# Fitting an antibody to a GntR family regulator

A tyrosine on one of the target's helices offers an antibody both an aromatic ring and a hydroxyl group. The rest of the site includes a helical patch of leucines and methionine, polar and charged neighbours, and a short loop. The target is a DNA-binding GntR family transcriptional regulator from Catenuloplanes, and the binder is an antibody Fv.

Target sequence: MGTSKKDRVYDAIRAKILSGDLPAGHKLPPIRLLQEEYGVSYGTLNLVINMLKLEKLIVGYQGDAMYVRHKPGEPPED

Starting design: VH: QVQLKESGPGLVAPSQSLSITCTVSGFSLTSYSVNWVRQPPEKGLEWLGMIAGNGYTDYNSALKSRLSITKDNSKSQVFLKMNSLQTDDTARYYCAMLLDFNFIAYWGQGTLVTVSA VL: NIMMTQSPSSLAVSAGEKVTMSCKSSQSLLLTKVKKNFLAWYQQKPGQSPKLLIYWASTRESGVPDRFTGSGSGTDFTLTINSVQTEDLAVYYCHQNMNGSTFGGGTKLEIK

Backbone model:
Amino acid sequence: MGTSKKDRVYDAIRAKILSGDLPAGHKLPPIRLLQEEYGVSYGTLNLVINMLKLEKLIVGYQGDAMYVRHKPGEPPED
Amino acid sequence: QVQLKESGPGLVAPSQSLSITCTVSGFSLTSYSVNWVRQPPEKGLEWLGMIAGNGYTDYNSALKSRLSITKDNSKSQVFLKMNSLQTDDTARYYCAMLLDFNFIAYWGQGTLVTVSA
Amino acid sequence: NIMMTQSPSSLAVSAGEKVTMSCKSSQSLLLTKVKKNFLAWYQQKPGQSPKLLIYWASTRESGVPDRFTGSGSGTDFTLTINSVQTEDLAVYYCHQNMNGSTFGGGTKLEIK
């Protein structure tokens, strides 16, 4: 049930971050749009967000906007 | 500084409804989830449900038909309602806040609710 | 629903002794993509609210003494107290929040 769906969503968002489709320094889409896009529950998406934070791919506080993190050693885009 | 404080009725008769208010400070209810957990005397912890910053709610499936969690962001208050109380609903009721990675880090002191004829 | 089973239900030791207690989940708590277990331990001293002790199965919360060690992975987890102190008198709960939210039944630690 949740493991396969969770992992697919994680891989999909991670791929967009690594490819630059979600550029460094920019916001992730709002949670409601991500839920619509991927067809997953709030709980599943929260778990995916935590996984991306653990990988240091995104940054932000719980309940605040999540931002794509700049890679180590790269300057922020203006 | 994060604080949570529960306020409830103390004593409730069977078949009545329970209403408990969790008043929070040190964080915004629009930013963080609040969970409700209860503990019967001399027994373990039982998760009841939660309300997320965006208003999403989830409940313990065994109790879902009797529970309602709501909040007033402007008053920094979260409300637990539980219907059809029985004596085995006697417990200390806690509200608690999740930190990063959804681990429960800040707990209120809890309020004792006794269900007795 | 993920069931959480703790053992033993209680134990008593002398101060300075080593204690281990077990927590087992009915489903794996391992997030394989990030190699982290979504498992926490809570300490509840008499008359007090629970306190977060360990998260991600093995990471101590700030201010928690290093005598507390969390270990295990997947479905089997252990909390170890290497040299029990009198202030460690408490009930210890494991908790998962991976799918729903479930506490174990608790292990009561008493000091002789």

All structures and binding effects here are computed, not measured. Residues are numbered sequentially along each chain, not by an antibody scheme. Each design is made from the best so far, the incumbent, and compared with it.

## The heavy-chain loops

What happens when heavy-chain Y32→D and N54→D together replace a CDR-H1 tyrosine resting on target Q62 and a CDR-H2 asparagine grazing target Y42? Predicted affinity increases, and both mutations enter the incumbent. Heavy-chain D32 only brushes target Y61, while D54 settles against target Y42 as heavy-chain A52 loses that contact. The closer fit at position 54 may help, but this design cannot separate the mutations.

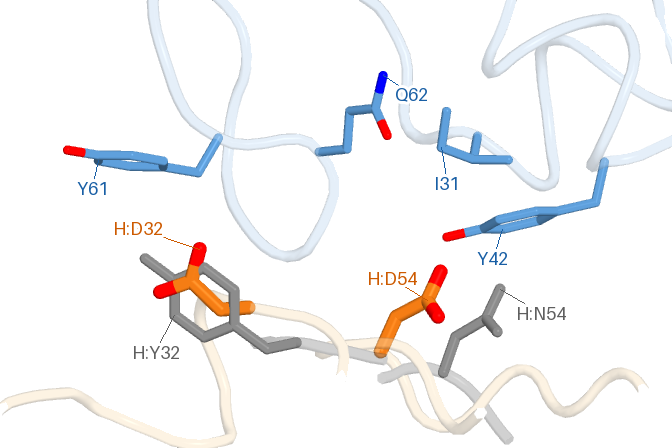
Heavy-chain Y32→D and N54→D, with old side chains gray, new ones orange, and target I31, Y42, Y61 and Q62 blue. The close-ups each come from a single predicted structure, whose polar contacts are dashed; the text counts only contacts that most of the models share.

How does heavy-chain G53→Y fare, where the glycine just reaches target G63? It ranks worse. The tyrosine lies against target D64 and heavy-chain A52 regains target Y42, while heavy-chain D54 trades its packing on Y42 for a salt bridge to target R32. The bulky ring probably shifts the loop out of a more useful arrangement.

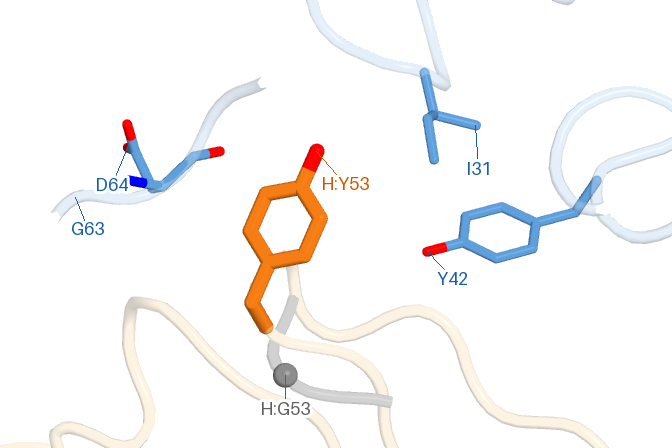
Heavy-chain G53→Y with target I31, Y42, G63 and D64.

In CDR-H3, heavy-chain N102 lightly touches target N46, N50 and Q62, so what does N102→L do? Predicted affinity decreases. The leucine meets target N50 and light-chain L31 gains target L47, but heavy-chain F101 loses target K53 and L54. A nonpolar side chain seems poorly suited to this cluster of amides.

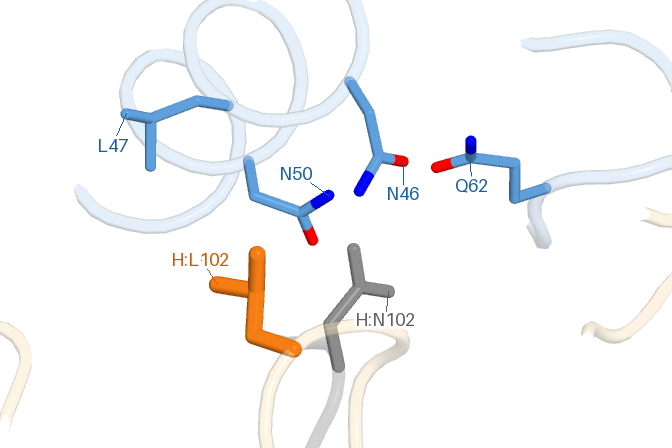
Heavy-chain N102→L among target N46, L47, N50 and Q62.

## CDR-L1 and CDR-H2 against the helices

What comes of light-chain L31→Q, at a CDR-L1 leucine lying against target K6 and M51? The design ranks far worse. No reliable pose emerges, so the reason is only an inference: an amide may be unable to reproduce leucine's fit against methionine and the hydrocarbon stem of lysine.

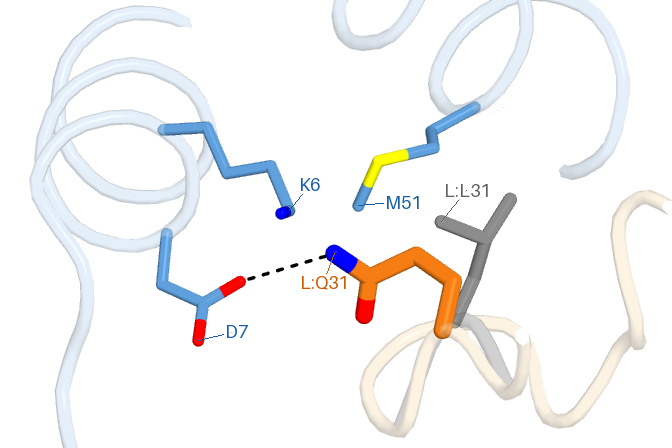
Light-chain L31→Q with target K6, D7 and M51.

What if heavy-chain D54, which rests on target Y42, is reverted by D54→N? Predicted affinity decreases sharply. The asparagine only skims target I31 and Y42, and heavy-chain A52 returns to Y42. This isolates one of the earlier paired mutations: with heavy-chain D32 present, D54 matters greatly. Since the two side chains are similar in size, the carboxylate is probably what counts.

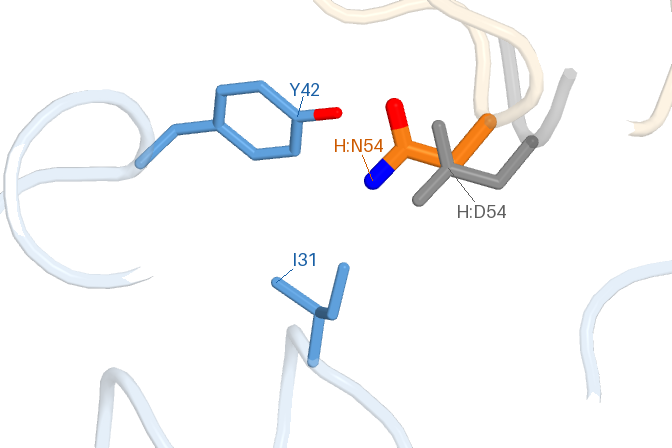
Heavy-chain D54→N beside target I31 and Y42.

How does light-chain L31→T compare, putting a smaller residue where leucine meets target K6 and M51? It ranks far below the incumbent, and the complex cannot be modelled with confidence. Threonine, short and partly polar, may not fill the space that leucine does.

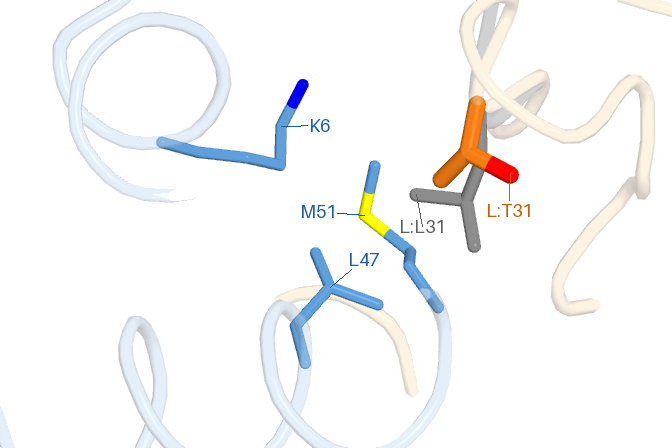
Light-chain L31→T with target K6, L47 and M51.

Light-chain F38 leans on target L47, so what is the effect of F38→K? Predicted affinity increases, and this design becomes the incumbent. The lysine keeps the L47 contact and adds a hydrogen bond to target N50, although light-chain K33 loses target M51. Its amino group likely gives N50 a partner that a phenyl ring cannot supply.

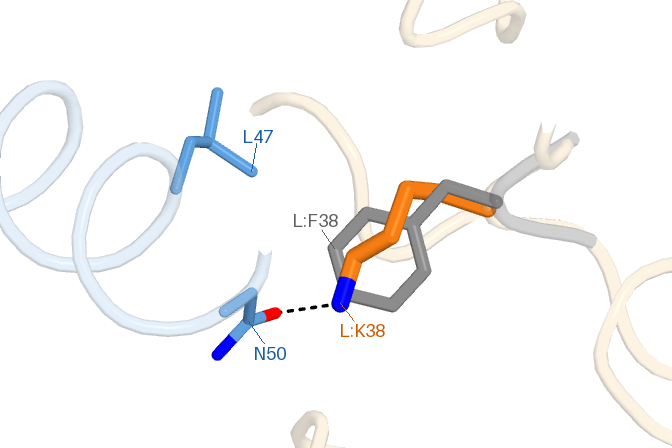
Light-chain F38→K next to target L47 and N50.

With heavy-chain D54 now hydrogen-bonded to target Y42 as well as resting on it, what does D54→S bring? The result is a large decrease in predicted affinity. There is no dependable pose to inspect, but serine lacks aspartate's charge and reach, again suggesting a need for the carboxylate.

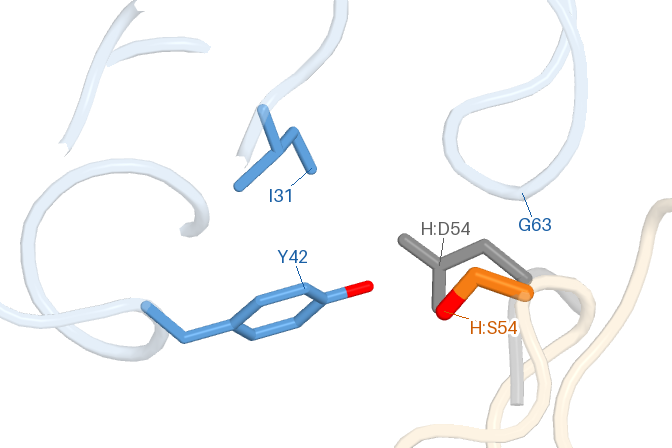
Heavy-chain D54→S laid onto the earlier design's pose, with target I31, Y42 and G63.

What about light-chain G100→L, at a CDR-L3 glycine with no consistent target contact? The ranking hardly moves, and the incumbent stays. Leucine finds no lasting partner either, so its extra hydrophobic surface apparently goes unused.

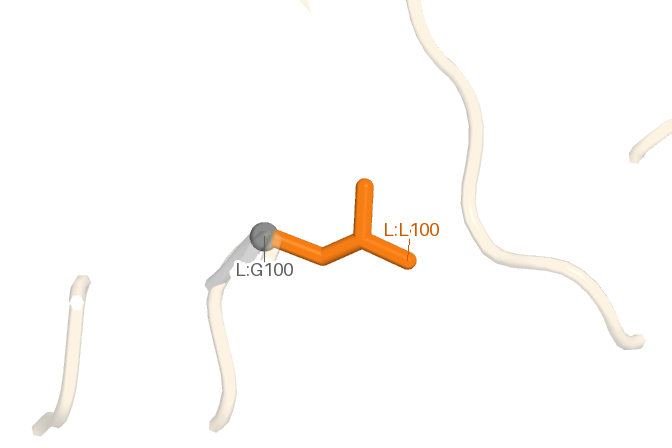
Light-chain G100→L, with no target residue near enough to draw.

What happens when light-chain L31→I swaps the leucine on target K6 and M51 for its isomer? Predicted affinity decreases steeply, and the pose is uncertain. Isoleucine is similarly hydrophobic but branches nearer the backbone. Together with glutamine and threonine, it suggests that this spot depends on leucine's particular shape.

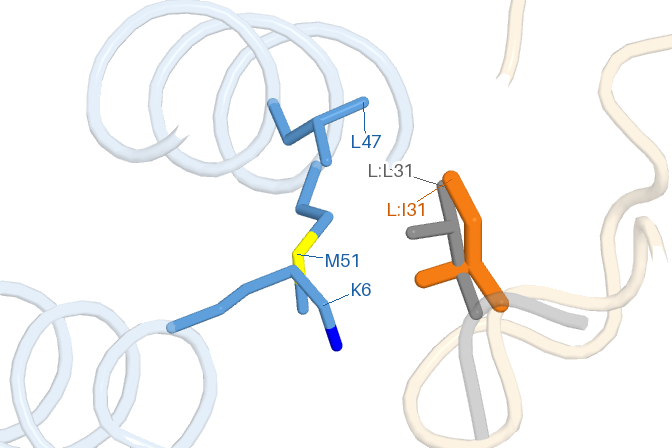
Light-chain L31→I with target K6, L47 and M51.

## Across the heavy-chain surface

Heavy-chain S31 skims target Y61, G63 and D64, so how does S31→L fare? It ranks about level with the incumbent and is not kept. The leucine presses on target Y61 and D64, while light-chain K38 loses target L47. The gain and loss may offset each other.

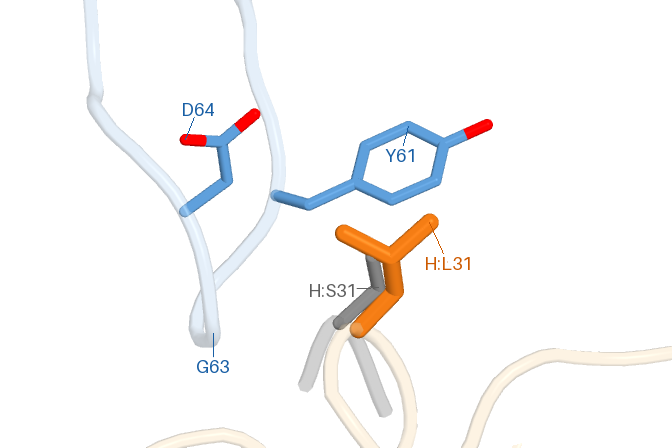
Heavy-chain S31→L beside target Y61, G63 and D64.

What follows from heavy-chain G53→S and N102→D, where the glycine grazes target G63 and the asparagine now hydrogen-bonds to target N46? Predicted affinity is essentially unchanged, and neither is carried forward. The serine has no stable contact, and the aspartate keeps the bond to N46. A small residue at 53 and a polar one at 102 appear acceptable, at least together.

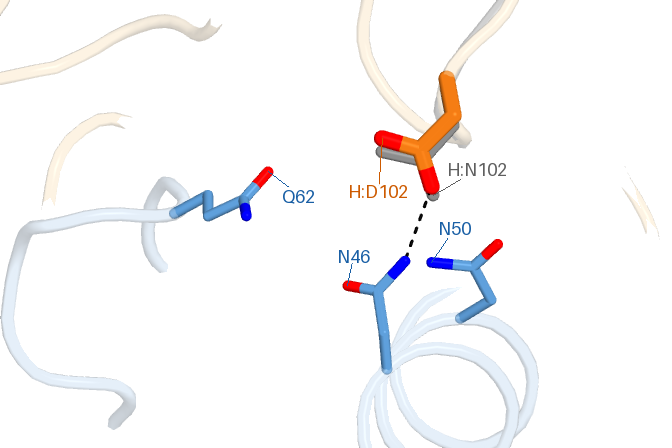
Heavy-chain N102→D with target N46, N50 and Q62.

What does heavy-chain Y56→G do to a design in which that tyrosine lies against target Y42? The design ranks worse. Glycine makes no steady contact, and heavy-chain D54 loses both its hydrogen bond and its packing with Y42. The ring probably helps hold its neighbour in place, besides making its own contact.

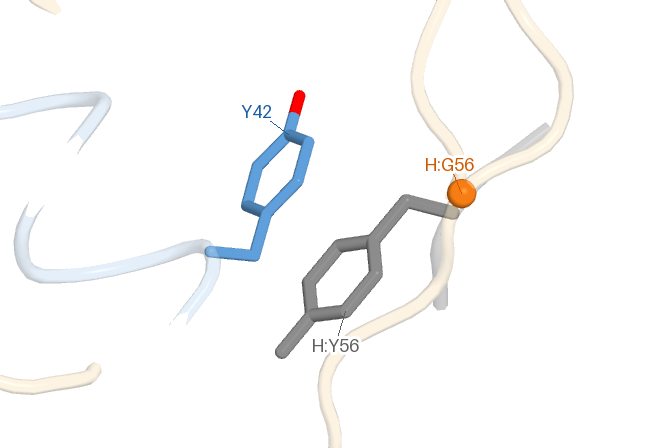
Heavy-chain Y56→G beside target Y42.

And what of heavy-chain L98→T, at a CDR-H3 residue with no persistent target contact? It ranks better and becomes the incumbent. Threonine has no such contact either, and light-chain K38 slips off target L47, so the contacts do not explain the gain. An effect on loop shape is one possibility.

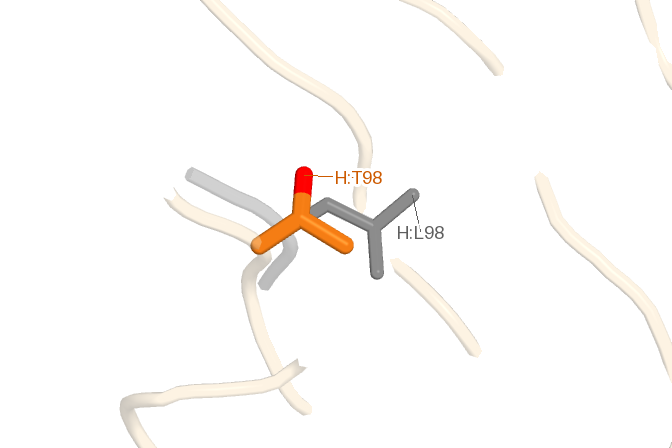
Heavy-chain L98→T, with no target residue within drawing range.

## The hydrophobic patch and the site's edges

Light-chain V34 sits against target M51 and L54, so what results from V34→W? Predicted affinity decreases greatly. No trustworthy pose is found, but the indole may be too large for the space valine occupies.

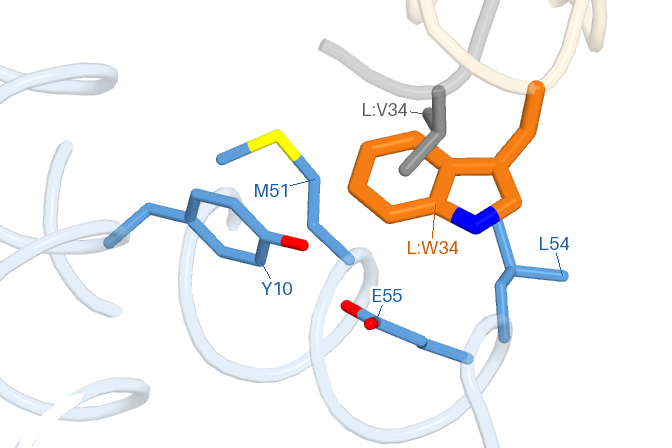
Light-chain V34→W with target Y10, M51, L54 and E55.

How does heavy-chain F101→V compare, replacing a ring that spans target N50, K53 and L54? The two designs rank about equally, and phenylalanine stays. Valine keeps N50 and K53 but not L54. Meanwhile, heavy-chain T30 gains a hydrogen bond to target D64 and light-chain K38 regains target L47, which may compensate.

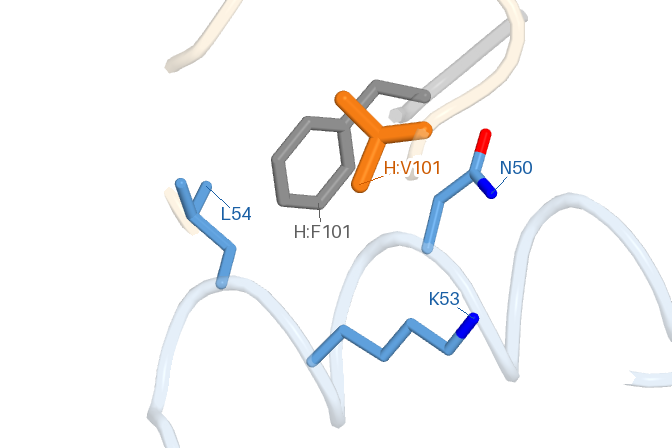
Heavy-chain F101→V against target N50, K53 and L54.

What does light-chain K33→R change, given that the lysine lies along target D7 and Y10 and forms a salt bridge with target D11? Predicted affinity holds steady, and the incumbent remains. Arginine makes the same contacts, suggesting that either long, positive side chain serves.

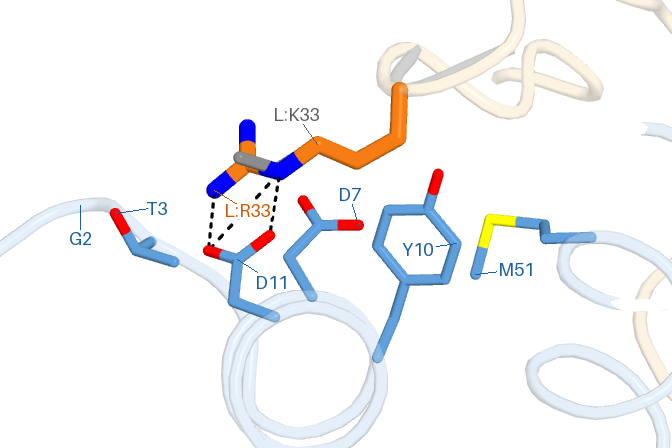
Light-chain K33→R with target residues including D7, Y10 and D11.

What happens when heavy-chain S31→Y and A52→L enlarge a serine now resting on target Y61 and an alanine just touching target Y42? The pair ranks worse and is dropped. The new tyrosine contacts target Y61 and D64, and the leucine meets target Y42. Crowding is possible, but the contacts do not explain the loss, and neither mutation can be blamed alone.

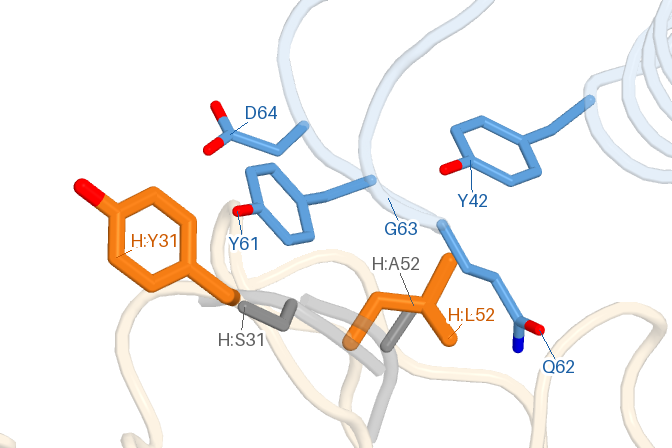
Heavy-chain S31→Y and A52→L with target Y42, Y61, Q62, G63 and D64.

## The whole interface

The best design carries heavy-chain Y32→D, N54→D and L98→T with light-chain F38→K. It ranks far better than the start, and its interface is predicted with confidence.

Final design: VH: QVQLKESGPGLVAPSQSLSITCTVSGFSLTSDSVNWVRQPPEKGLEWLGMIAGDGYTDYNSALKSRLSITKDNSKSQVFLKMNSLQTDDTARYYCAMTLDFNFIAYWGQGTLVTVSA VL: NIMMTQSPSSLAVSAGEKVTMSCKSSQSLLLTKVKKNKLAWYQQKPGQSPKLLIYWASTRESGVPDRFTGSGSGTDFTLTINSVQTEDLAVYYCHQNMNGSTFGGGTKLEIK

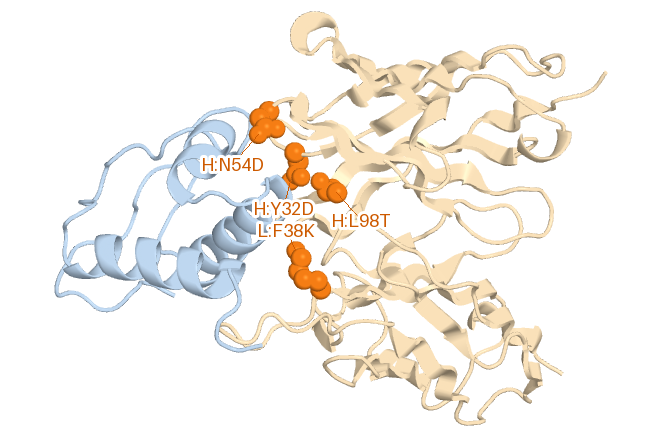
The final complex, with the target pale blue, the binder pale orange, and side chains that differ from the start as orange spheres.

What does this target want from a binder? At target Y42, the predictions favor a hydrogen-bonding aspartate at heavy-chain 54, supported by the ring of heavy-chain Y56. On the patch formed by target L47, M51 and L54, they favor leucine specifically at light-chain 31 and a compact side chain such as valine at light-chain 34.

Around that patch, they favor polar partners: lysine at light-chain 38 for target N50, a hydrogen-bonding residue at heavy-chain 102 for target N46, and lysine or arginine at light-chain 33 for target D11. Heavy-chain 101 accepts phenylalanine or valine, and threonine is preferred to leucine at heavy-chain 98 despite making no steady contact.

The predictions argue against replacing light-chain L31 or heavy-chain D54 even with close relatives, removing the ring at heavy-chain 56, or putting leucine at heavy-chain 102. They also disfavor large aromatics at heavy-chain 53 and light-chain 34, and enlarging heavy-chain 31 and 52 together.